Target, the ECF RNA polymerase sigma factor SigR from Planctomycetota: MDAATLAQLLDQHAAALELYAAQWAPTPEDCVQEAFVELAQQRQAPKNPAAWLYRVVRNRALNAARAQRRRVGYEQIAARLRSEQQAGATHQESTVAEALAELEEESREIVMLRLWSGLTWREIAEVSGVPASSAQRCYAEALLQLQKLFEVKV

Starting binder: MSSIDKQMEILLHIIKLVITGKLPPELPYLGISDIERKLRDGEITVEEAKEKVEERVKELSEAYKEAKKQ

Backbone model:
């Protein structure tokens, strides 16, 4: 894969991959950097480089979490956002952050891949291993759970 | 605030729009990568990025409603 295509993919996907990896990894930037190094070393470009990157980043982030033997992730991000938010509408987003952190891991992953990363249901299935129809139902159920958690706190 | 924390704030804003009924959950990708890049590069603030997201949501929701009338 040529350098221009790699630079374009990095510019387009790196930030979204970092937030996705942050669910598990203490240093999500390292997971993403290593995934791009691996992509650059491929003899043949993957047919869907974005889905490939998400799968590699997922695997690296999960391995990093296991090696650390402690939970990192959105709970820490949510806590930082609460401490930085001081008034007004921003406390509603702090509530959403807590609800997002309370979701089951599979549900949170699918919300991230669909809503933030913009993957198709087929791509989500390739990345997560959850069949496409199951991922779609899980997404709908996760949004209902987020709504319920948000309403309780409001 | 780190780049990840800023991105999380944008995501949380989008989730709030979905769960309060302002963004239909069946709409696919919002196409916010340009907003994300500008935020990361310091060209806009988090509040400006949220405003741009709301504008995009309004545009997509209106287009979605028009398509559904068919």
């Amino acid at each position: 894969m040529d350098a221009a295509t790699l630079a374009q993919l990095l510019d387009q996907h790196a930030a979204a991959l970092e937030l996705y990896a942050a669910q598990w990894a203490p240093t999500p930037e390292d997971c993403v950097q290593e995934a791009f190094v691996e992509l650059a070393q491929q003899r043949q470009a993957p047919k869907n480089p974005a889905a490939w990157l998400y799968r590699v980043v997922r695997n690296r982030a999960l391995n990093a979490a296991r090696a650390q033997r402690r939970r990192v992730g959105y709970e820490q991000i949510a806590a930082r956002l609460r401490s930085e938010q001081q008034a007004g509408a921003t406390h509603q987003e702090s509530t959403v952050a807590e609800a997002l952190a309370e979701l089951e891991e599979e549900s949170r992953e699918i919300v991230m891949l669909r809503l933030w990363s913009g993957l198709t249901w087929r791509e989500i299935a390739e990345v997560s291993g959850v069949p496409a129809s199951s991922a779609q139902r899980c997404y709908a159920e996760a949004l209902l759970q987020l709504q319920k958690l948000f309403e309780v706190k409001v | 605030m780190s780049s990840i924390d800023k991105q999380m704030e944008i995501l949380l804003h989008i989730i709030k729009l979905v769960i309060t009924g302002k963004l239909p959950p069946e709409l696919p990708y919002l196409g916010i990568s340009d907003i994300e890049r500008k935020l990361r590069d310091g060209e806009i603030t988090v509040e400006e990025a949220k405003e741009k997201v709301e504008e995009r949501v309004k545009e997509l929701s209106e287009a979605y409603k028009e398509a559904k009338k068919q």

All structures and effects on binding described here are computed, and none has been measured.

## Design 1: position 4

My read on Ile4→Met is that it probably makes no real difference to predicted affinity. In the binder's first helix, Ile4 rests against target Pro28. The longer, more flexible methionine keeps that contact and reaches target Glu18, Leu19 and Ala22, while binder Ile14 loses touch with target Leu115. The wider reach brings no net benefit, and the starting sequence remains the working design.

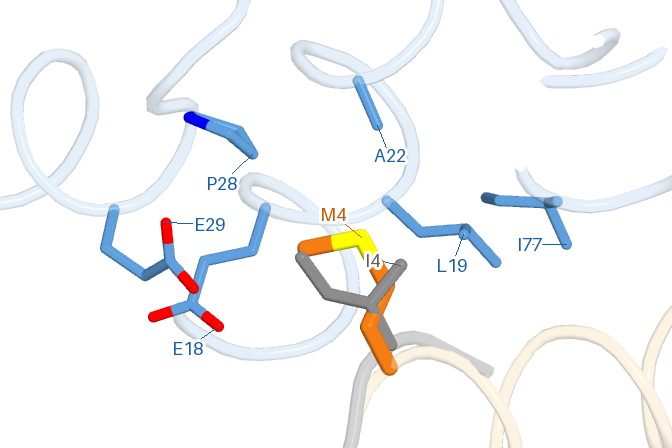
Ile4→Met near target Glu18, Leu19, Ala22 and Pro28, with the old side chain in gray, the new one in orange and target residues in blue. These views use one predicted model apiece and draw its polar contacts as dashes; some don't hold up in repeat predictions, and the text doesn't count them.

## Design 2: position 32

The Ile32→Phe variant is expected to bind on par with the working design. This binder loop residue sits against target Trp116, whereas the phenyl ring finds no lasting partner. Binder Gln7 gains hydrogen bonds to target Trp116 and the Ala15 backbone, which may offset that loss and the lapse of some helix 1 packing. Ile32 stays.

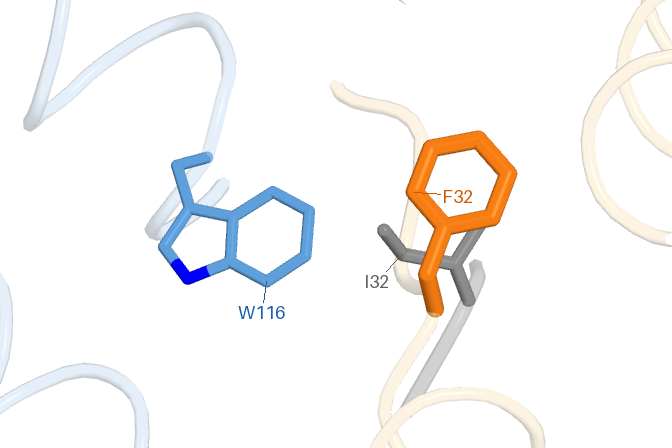
Ile32→Phe beside target Trp116.

## Design 3: position 29

Here Tyr29→Leu keeps predicted binding steady. Neither side chain makes a persistent contact with the target from this binder loop position, so exchanging an aromatic ring for an aliphatic branch has little to act on. The mutation is not kept.

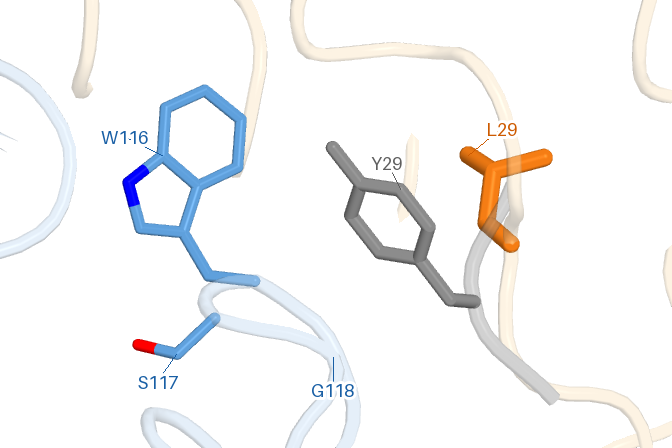
Tyr29→Leu with target Trp116, Ser117 and Gly118.

## Design 4: position 4

With Ile4→Leu, I expect no real change in affinity. Moving the branch point along the side chain trades target Pro28 for Glu18 and Leu19. As with methionine, a different hydrophobic shape finds different neighbours to no apparent advantage, so the working design keeps Ile4.

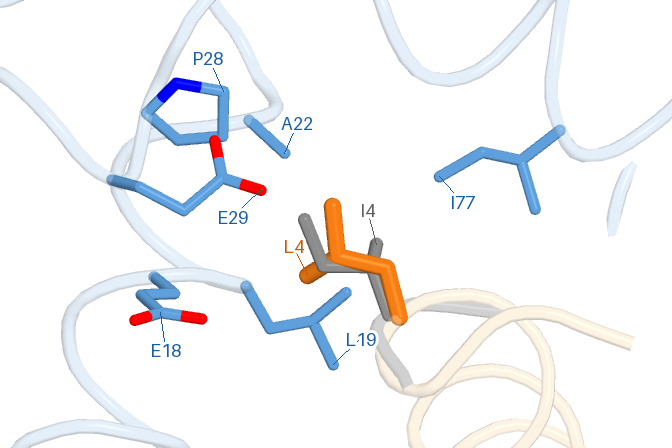
Ile4→Leu among target Glu18, Leu19, Ala22 and Pro28.

## Design 5: position 29

The Tyr29→Ala variant is predicted to bind about as well as the working design. The tyrosine has no stable target partner, and alanine only grazes target Gly118. Since even removing the ring costs nothing evident, this loop side chain seems to contribute little to the interface. Tyr29 is retained.

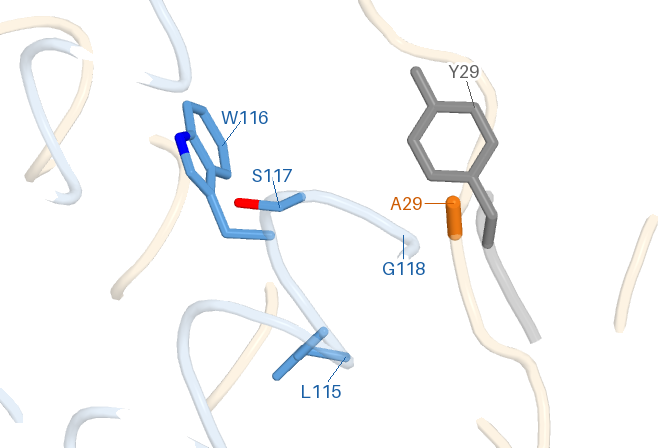
Tyr29→Ala with target Leu115, Trp116, Ser117 and Gly118.

## Design 6: positions 32 and 36

Here Ile32→Val/Glu36→Arg raises predicted binding. Valine preserves the loop's contact with target Trp116. In binder helix 2, Glu36 simply lies against that tryptophan; arginine does so too, but also contacts target Ala16 and hydrogen-bonds to the backbones of target Gln12 and Trp116. Its guanidinium group can donate to backbone carbonyls, which a carboxylate cannot.

More of helix 2 engages as well: binder Arg37 meets target Asp11, and binder Arg40 touches target Ala15 and forms a salt bridge with Glu18. Binder Glu9 loses its packing against target Leu81. The new contacts cluster around helix 2, but this pair cannot separate the contributions of its mutations. Both enter the working design.

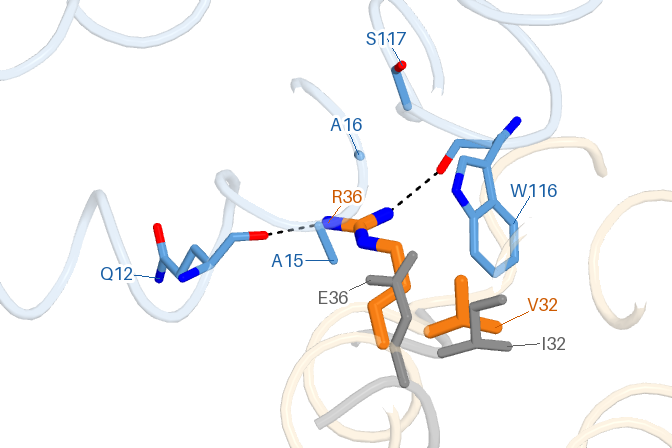
Ile32→Val/Glu36→Arg with target Gln12, Ala15, Ala16 and Trp116.

## Design 7: position 8

My read on Met8→Arg is probably no real difference in computed affinity. From helix 1, methionine contacts target Leu19, Tyr74, Ile77 and Leu100. Arginine retains only Leu19, while binder Ile15 picks up target Val111. Putting a charge among such hydrophobic neighbours would ordinarily be costly, and the contacts do not explain the tolerance. Met8 stays.

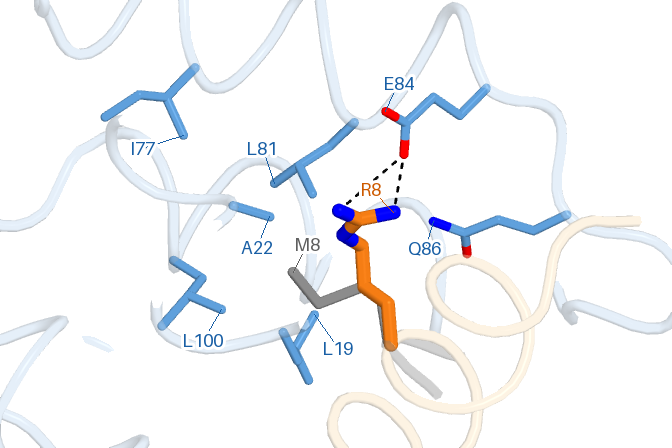
Met8→Arg with target residues including Leu19, Ile77, Leu81 and Leu100.

## Design 8: positions 9 and 19

The Glu9→Lys/Ile19→Thr variant is predicted to bind more weakly than the working design. Both sites are in helix 1. Glu9 only brushes target Leu81 and Glu93, whereas lysine settles against Leu81 and forms a salt bridge with target Glu84. Threonine keeps Ile19's contacts with target Leu146 and Gln147, including the backbone hydrogen bond, but no longer reaches Phe150.

Binder His13 also loses its hydrogen bond to target Glu93, and binder Lys16 leaves target Gln92. A smaller, polar residue may suit the hydrophobic patch at Phe150 poorly, though either mutation could be responsible. Neither is kept.

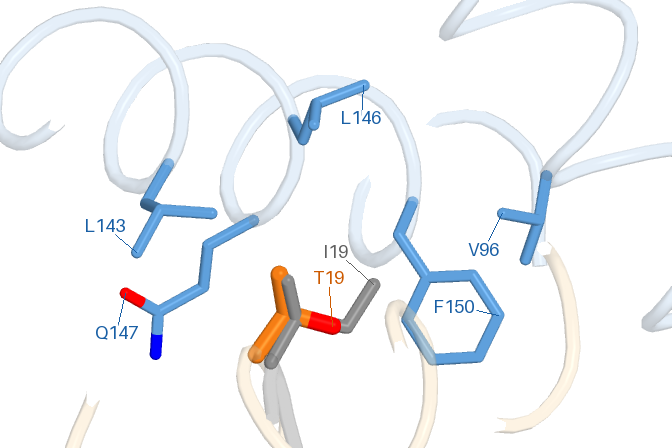
Ile19→Thr near target Leu143, Leu146, Gln147 and Phe150.

## Design 9: position 25

Here Pro25→Phe leaves modelled binding level. The binder loop gives up a backbone hydrogen bond to target Tyr139, and the new ring lies against target Leu143 and Leu144. Elsewhere, binder Gln7 gains hydrogen bonds while binder Arg40 loses its salt bridge. These exchanges may roughly cancel, and Pro25 remains.

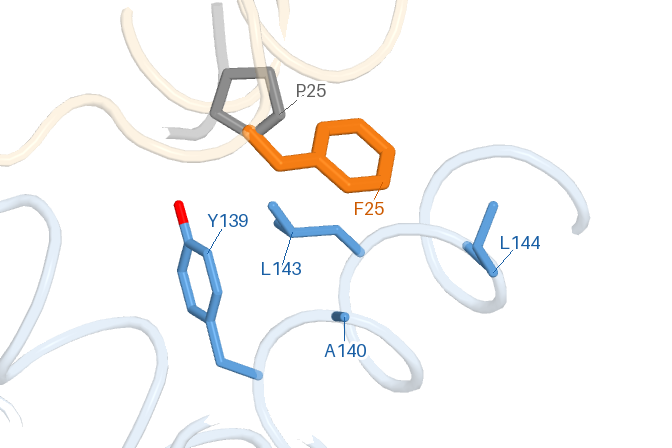
Pro25→Phe with target Tyr139, Ala140, Leu143 and Leu144.

## Design 10: positions 10 and 37

For Ile10→Val/Arg37→Lys, I expect essentially unchanged affinity. The shorter valine in helix 1 still touches target Trp116, and lysine in helix 2 still meets target Asp11. Binder Gln7 gains contacts, while the Pro25 hydrogen bond and Arg40 salt bridge drop out. Both mutations preserve the local chemistry and partner, which plausibly explains the tie. The working design is unchanged.

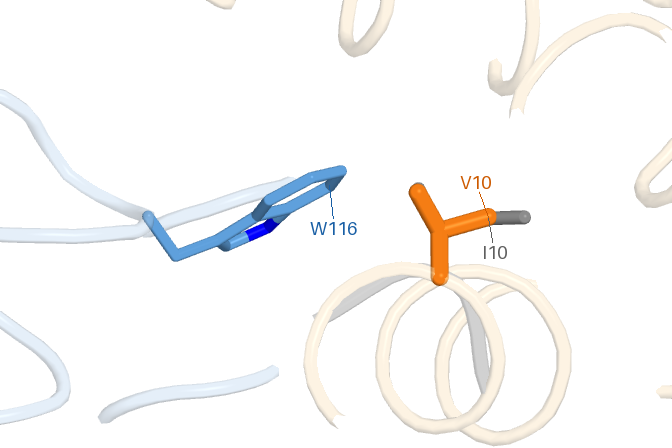
Ile10→Val beside target Trp116.

## Design 11: position 37

The Arg37→Lys variant will presumably match the working design in modelled binding. Tested alone, lysine lies against target Asp11 just as arginine does, with no other contact changes. The guanidinium group therefore seems dispensable here, but replacing it offers nothing, so Arg37 stays.

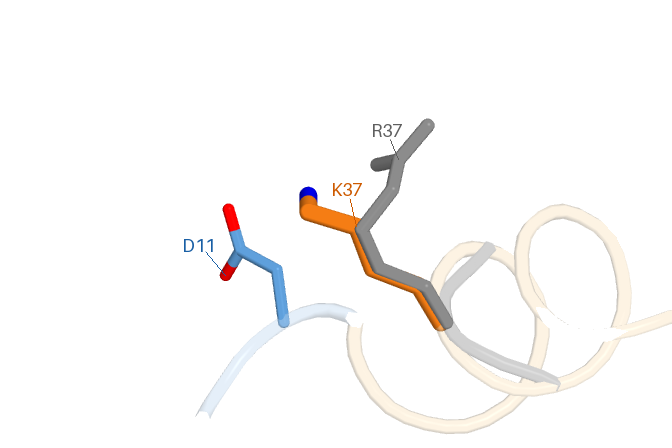
Arg37→Lys beside target Asp11.

## Design 12: positions 4 and 37

Here Ile4→Leu/Arg37→Leu holds predicted binding steady. Leu4 adds target Leu19, Ala22 and Ile77 to isoleucine's contacts with Glu18 and Pro28. Leu37 still touches target Asp11, suggesting that this contact needs no positive charge. Meanwhile binder Val32 leaves target Trp116, and binder Arg36 loses its hydrogen bond to target Gln12. Extra packing at position 4 again comes without a net gain, and the pair is set aside.

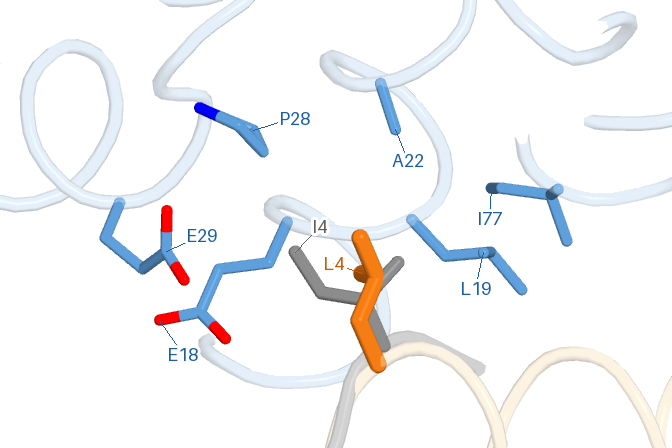
Ile4→Leu with target Glu18, Leu19, Ala22, Pro28 and Ile77.

## Design 13: position 11

My read on Leu11→Tyr is a probable gain in predicted affinity. In the middle of helix 1, leucine sits against target Leu19, Met112 and Trp116. Tyrosine keeps all of these and adds a hydrogen bond to the Met112 backbone. The site appears to have room for a ring and a polar partner to go with it, so hydrogen bonding comes without sacrificing the local hydrophobic fit.

Binder Thr20 also reaches target Phe150, although binder Met8 loses target Leu100 and binder Val32 slips away from target Trp116. Tyr11 joins the working design.

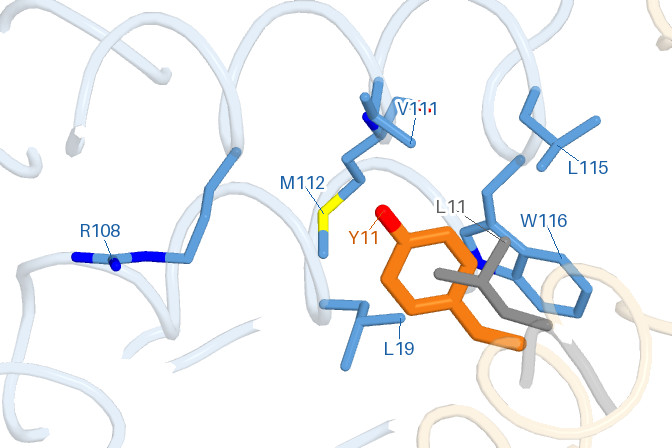
Leu11→Tyr among target Leu19, Val111, Met112, Leu115 and Trp116.

## Design 14: position 14

The Ile14→Tyr variant is predicted to bind much more weakly than the working design. About a helical turn beyond Tyr11, isoleucine contacts both target Leu115 and Trp116. Tyrosine keeps only Leu115 and gains no hydrogen bond. Binder Gln7 also loses Trp116, and binder Asp5 comes close to the like-charged target Glu84.

Binder Tyr29 now touches the tryptophan, but evidently does not compensate. The likely problem is that the ring is too bulky for this spot and disturbs the fit around Trp116. Ile14 stays.

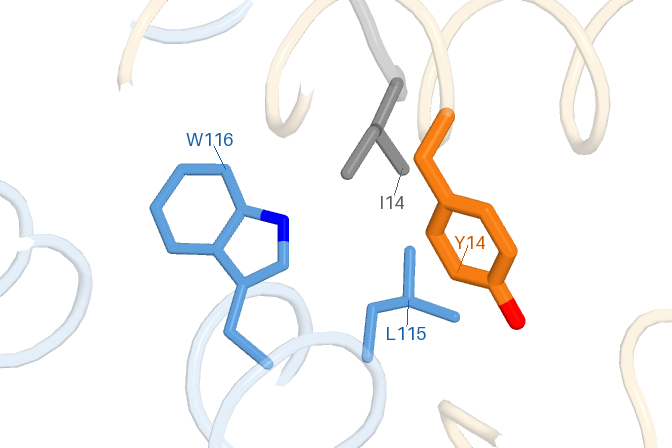
Ile14→Tyr beside target Leu115 and Trp116.

## Design 15: positions 4 and 13

Here Ile4→Asn/His13→Tyr keeps computed binding about the same. Asparagine holds on to target Glu18 and exchanges Pro28 for Leu19. Further along helix 1, tyrosine loses histidine's hydrogen bond to target Glu93 and barely reaches that residue. Unless the mutations offset each other, neither a hydrophobic residue at position 4 nor this hydrogen bond seems essential. Neither mutation is adopted.

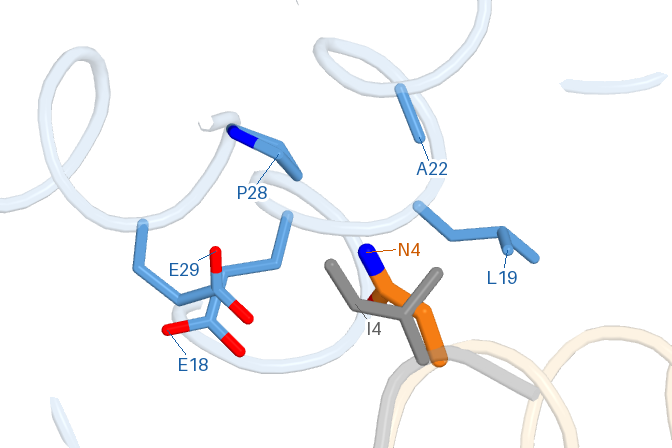
Ile4→Asn near target Glu18, Leu19, Ala22 and Pro28.

## Design 16: position 32

I read Val32→Ile as a likely gain in modelled affinity. In the working design, valine only skims target Trp116. Restoring the original isoleucine, one carbon larger, re-establishes that packing. Binder Pro25 also gains target Leu143, and binder Arg40 adds packing against target Glu18.

Isoleucine seems to bridge the gap to the tryptophan that valine leaves and phenylalanine failed to fill in design 2. The result also suggests that Arg36 supplied the benefit in design 6, although Tyr11 has since changed the surroundings. Ile32 is carried forward.

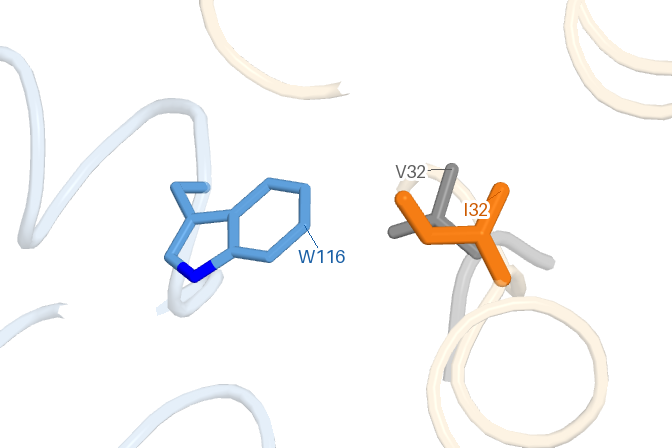
Val32→Ile beside target Trp116.

## Design 17: positions 16 and 36

The Lys16→Arg/Arg36→Asn variant is expected to bind more weakly than the working design. In helix 1, Arg16 keeps lysine's contacts with target Gln92 and Phe150, adding Val96 and a salt bridge to Glu93. In helix 2, the shorter Asn36 gives up arginine's hydrogen bonds to the target Gln12 and Trp116 backbones and its packing against Ala16 and Trp116. It instead touches target Asp11 and hydrogen-bonds to that residue's backbone.

The binder shifts on the target, with its Ile4 moving from target Glu18 and Pro28 to Ala14 and Ala15. Loss of the Arg36 anchor is a plausible cause and agrees with design 6, but Arg16 is not tested alone. Both mutations are dropped.

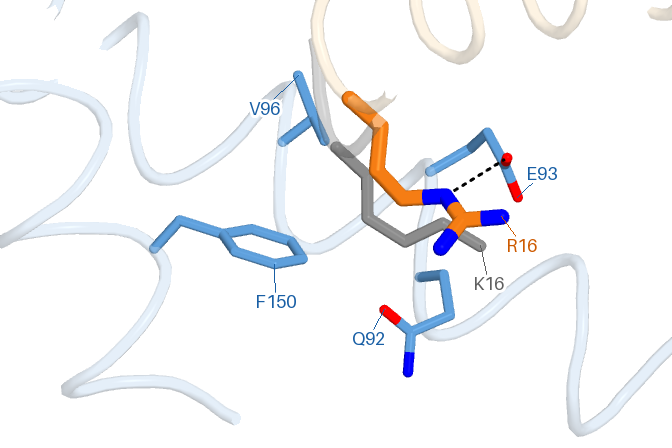
Lys16→Arg with target Gln92, Glu93, Val96 and Phe150.

## The resulting binder

The best binder overall is design 16, which differs from the start by Leu11→Tyr/Glu36→Arg. It is predicted to bind far better than the starting sequence, and its interface is modelled with confidence.

Final binder: MSSIDKQMEIYLHIIKLVITGKLPPELPYLGISDIRRKLRDGEITVEEAKEKVEERVKELSEAYKEAKKQ

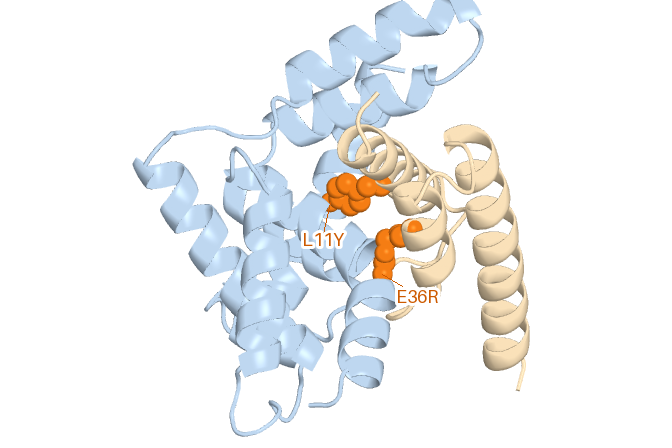
The whole final complex, with the target in pale blue, the binder in pale orange and the side chains that differ from the start as orange spheres.

## What this target wants

The predictions favor a close fit around target Trp116, which binder Gln7, Ile10, Tyr11, Ile14, Ile32 and Arg36 all contact. They prefer tyrosine at position 11, combining packing with a hydrogen bond to the target Met112 backbone. Positions 14 and 32 suit isoleucine, while position 36 appears to want a long hydrogen-bond donor such as arginine.

The rest of helix 1 supplies a hydrophobic face: binder Leu12 and Ile15 meet target Val96, binder Val18 meets target Leu115 and Leu143, and binder Ile19 meets target Leu146 and Phe150. Of these, only position 19 is varied, so keeping them hydrophobic is an inference from the structure. Binder positions 4, 8, 25, 29 and 37 tolerate the replacements tried without predicted benefit.

Above all, the predictions argue against tyrosine at position 14. They also disfavor valine at 32 alongside Tyr11 and, less certainly, shortening Ile19 or Arg36 to a small polar residue. In those last cases, a new salt bridge elsewhere is not enough to preserve predicted binding.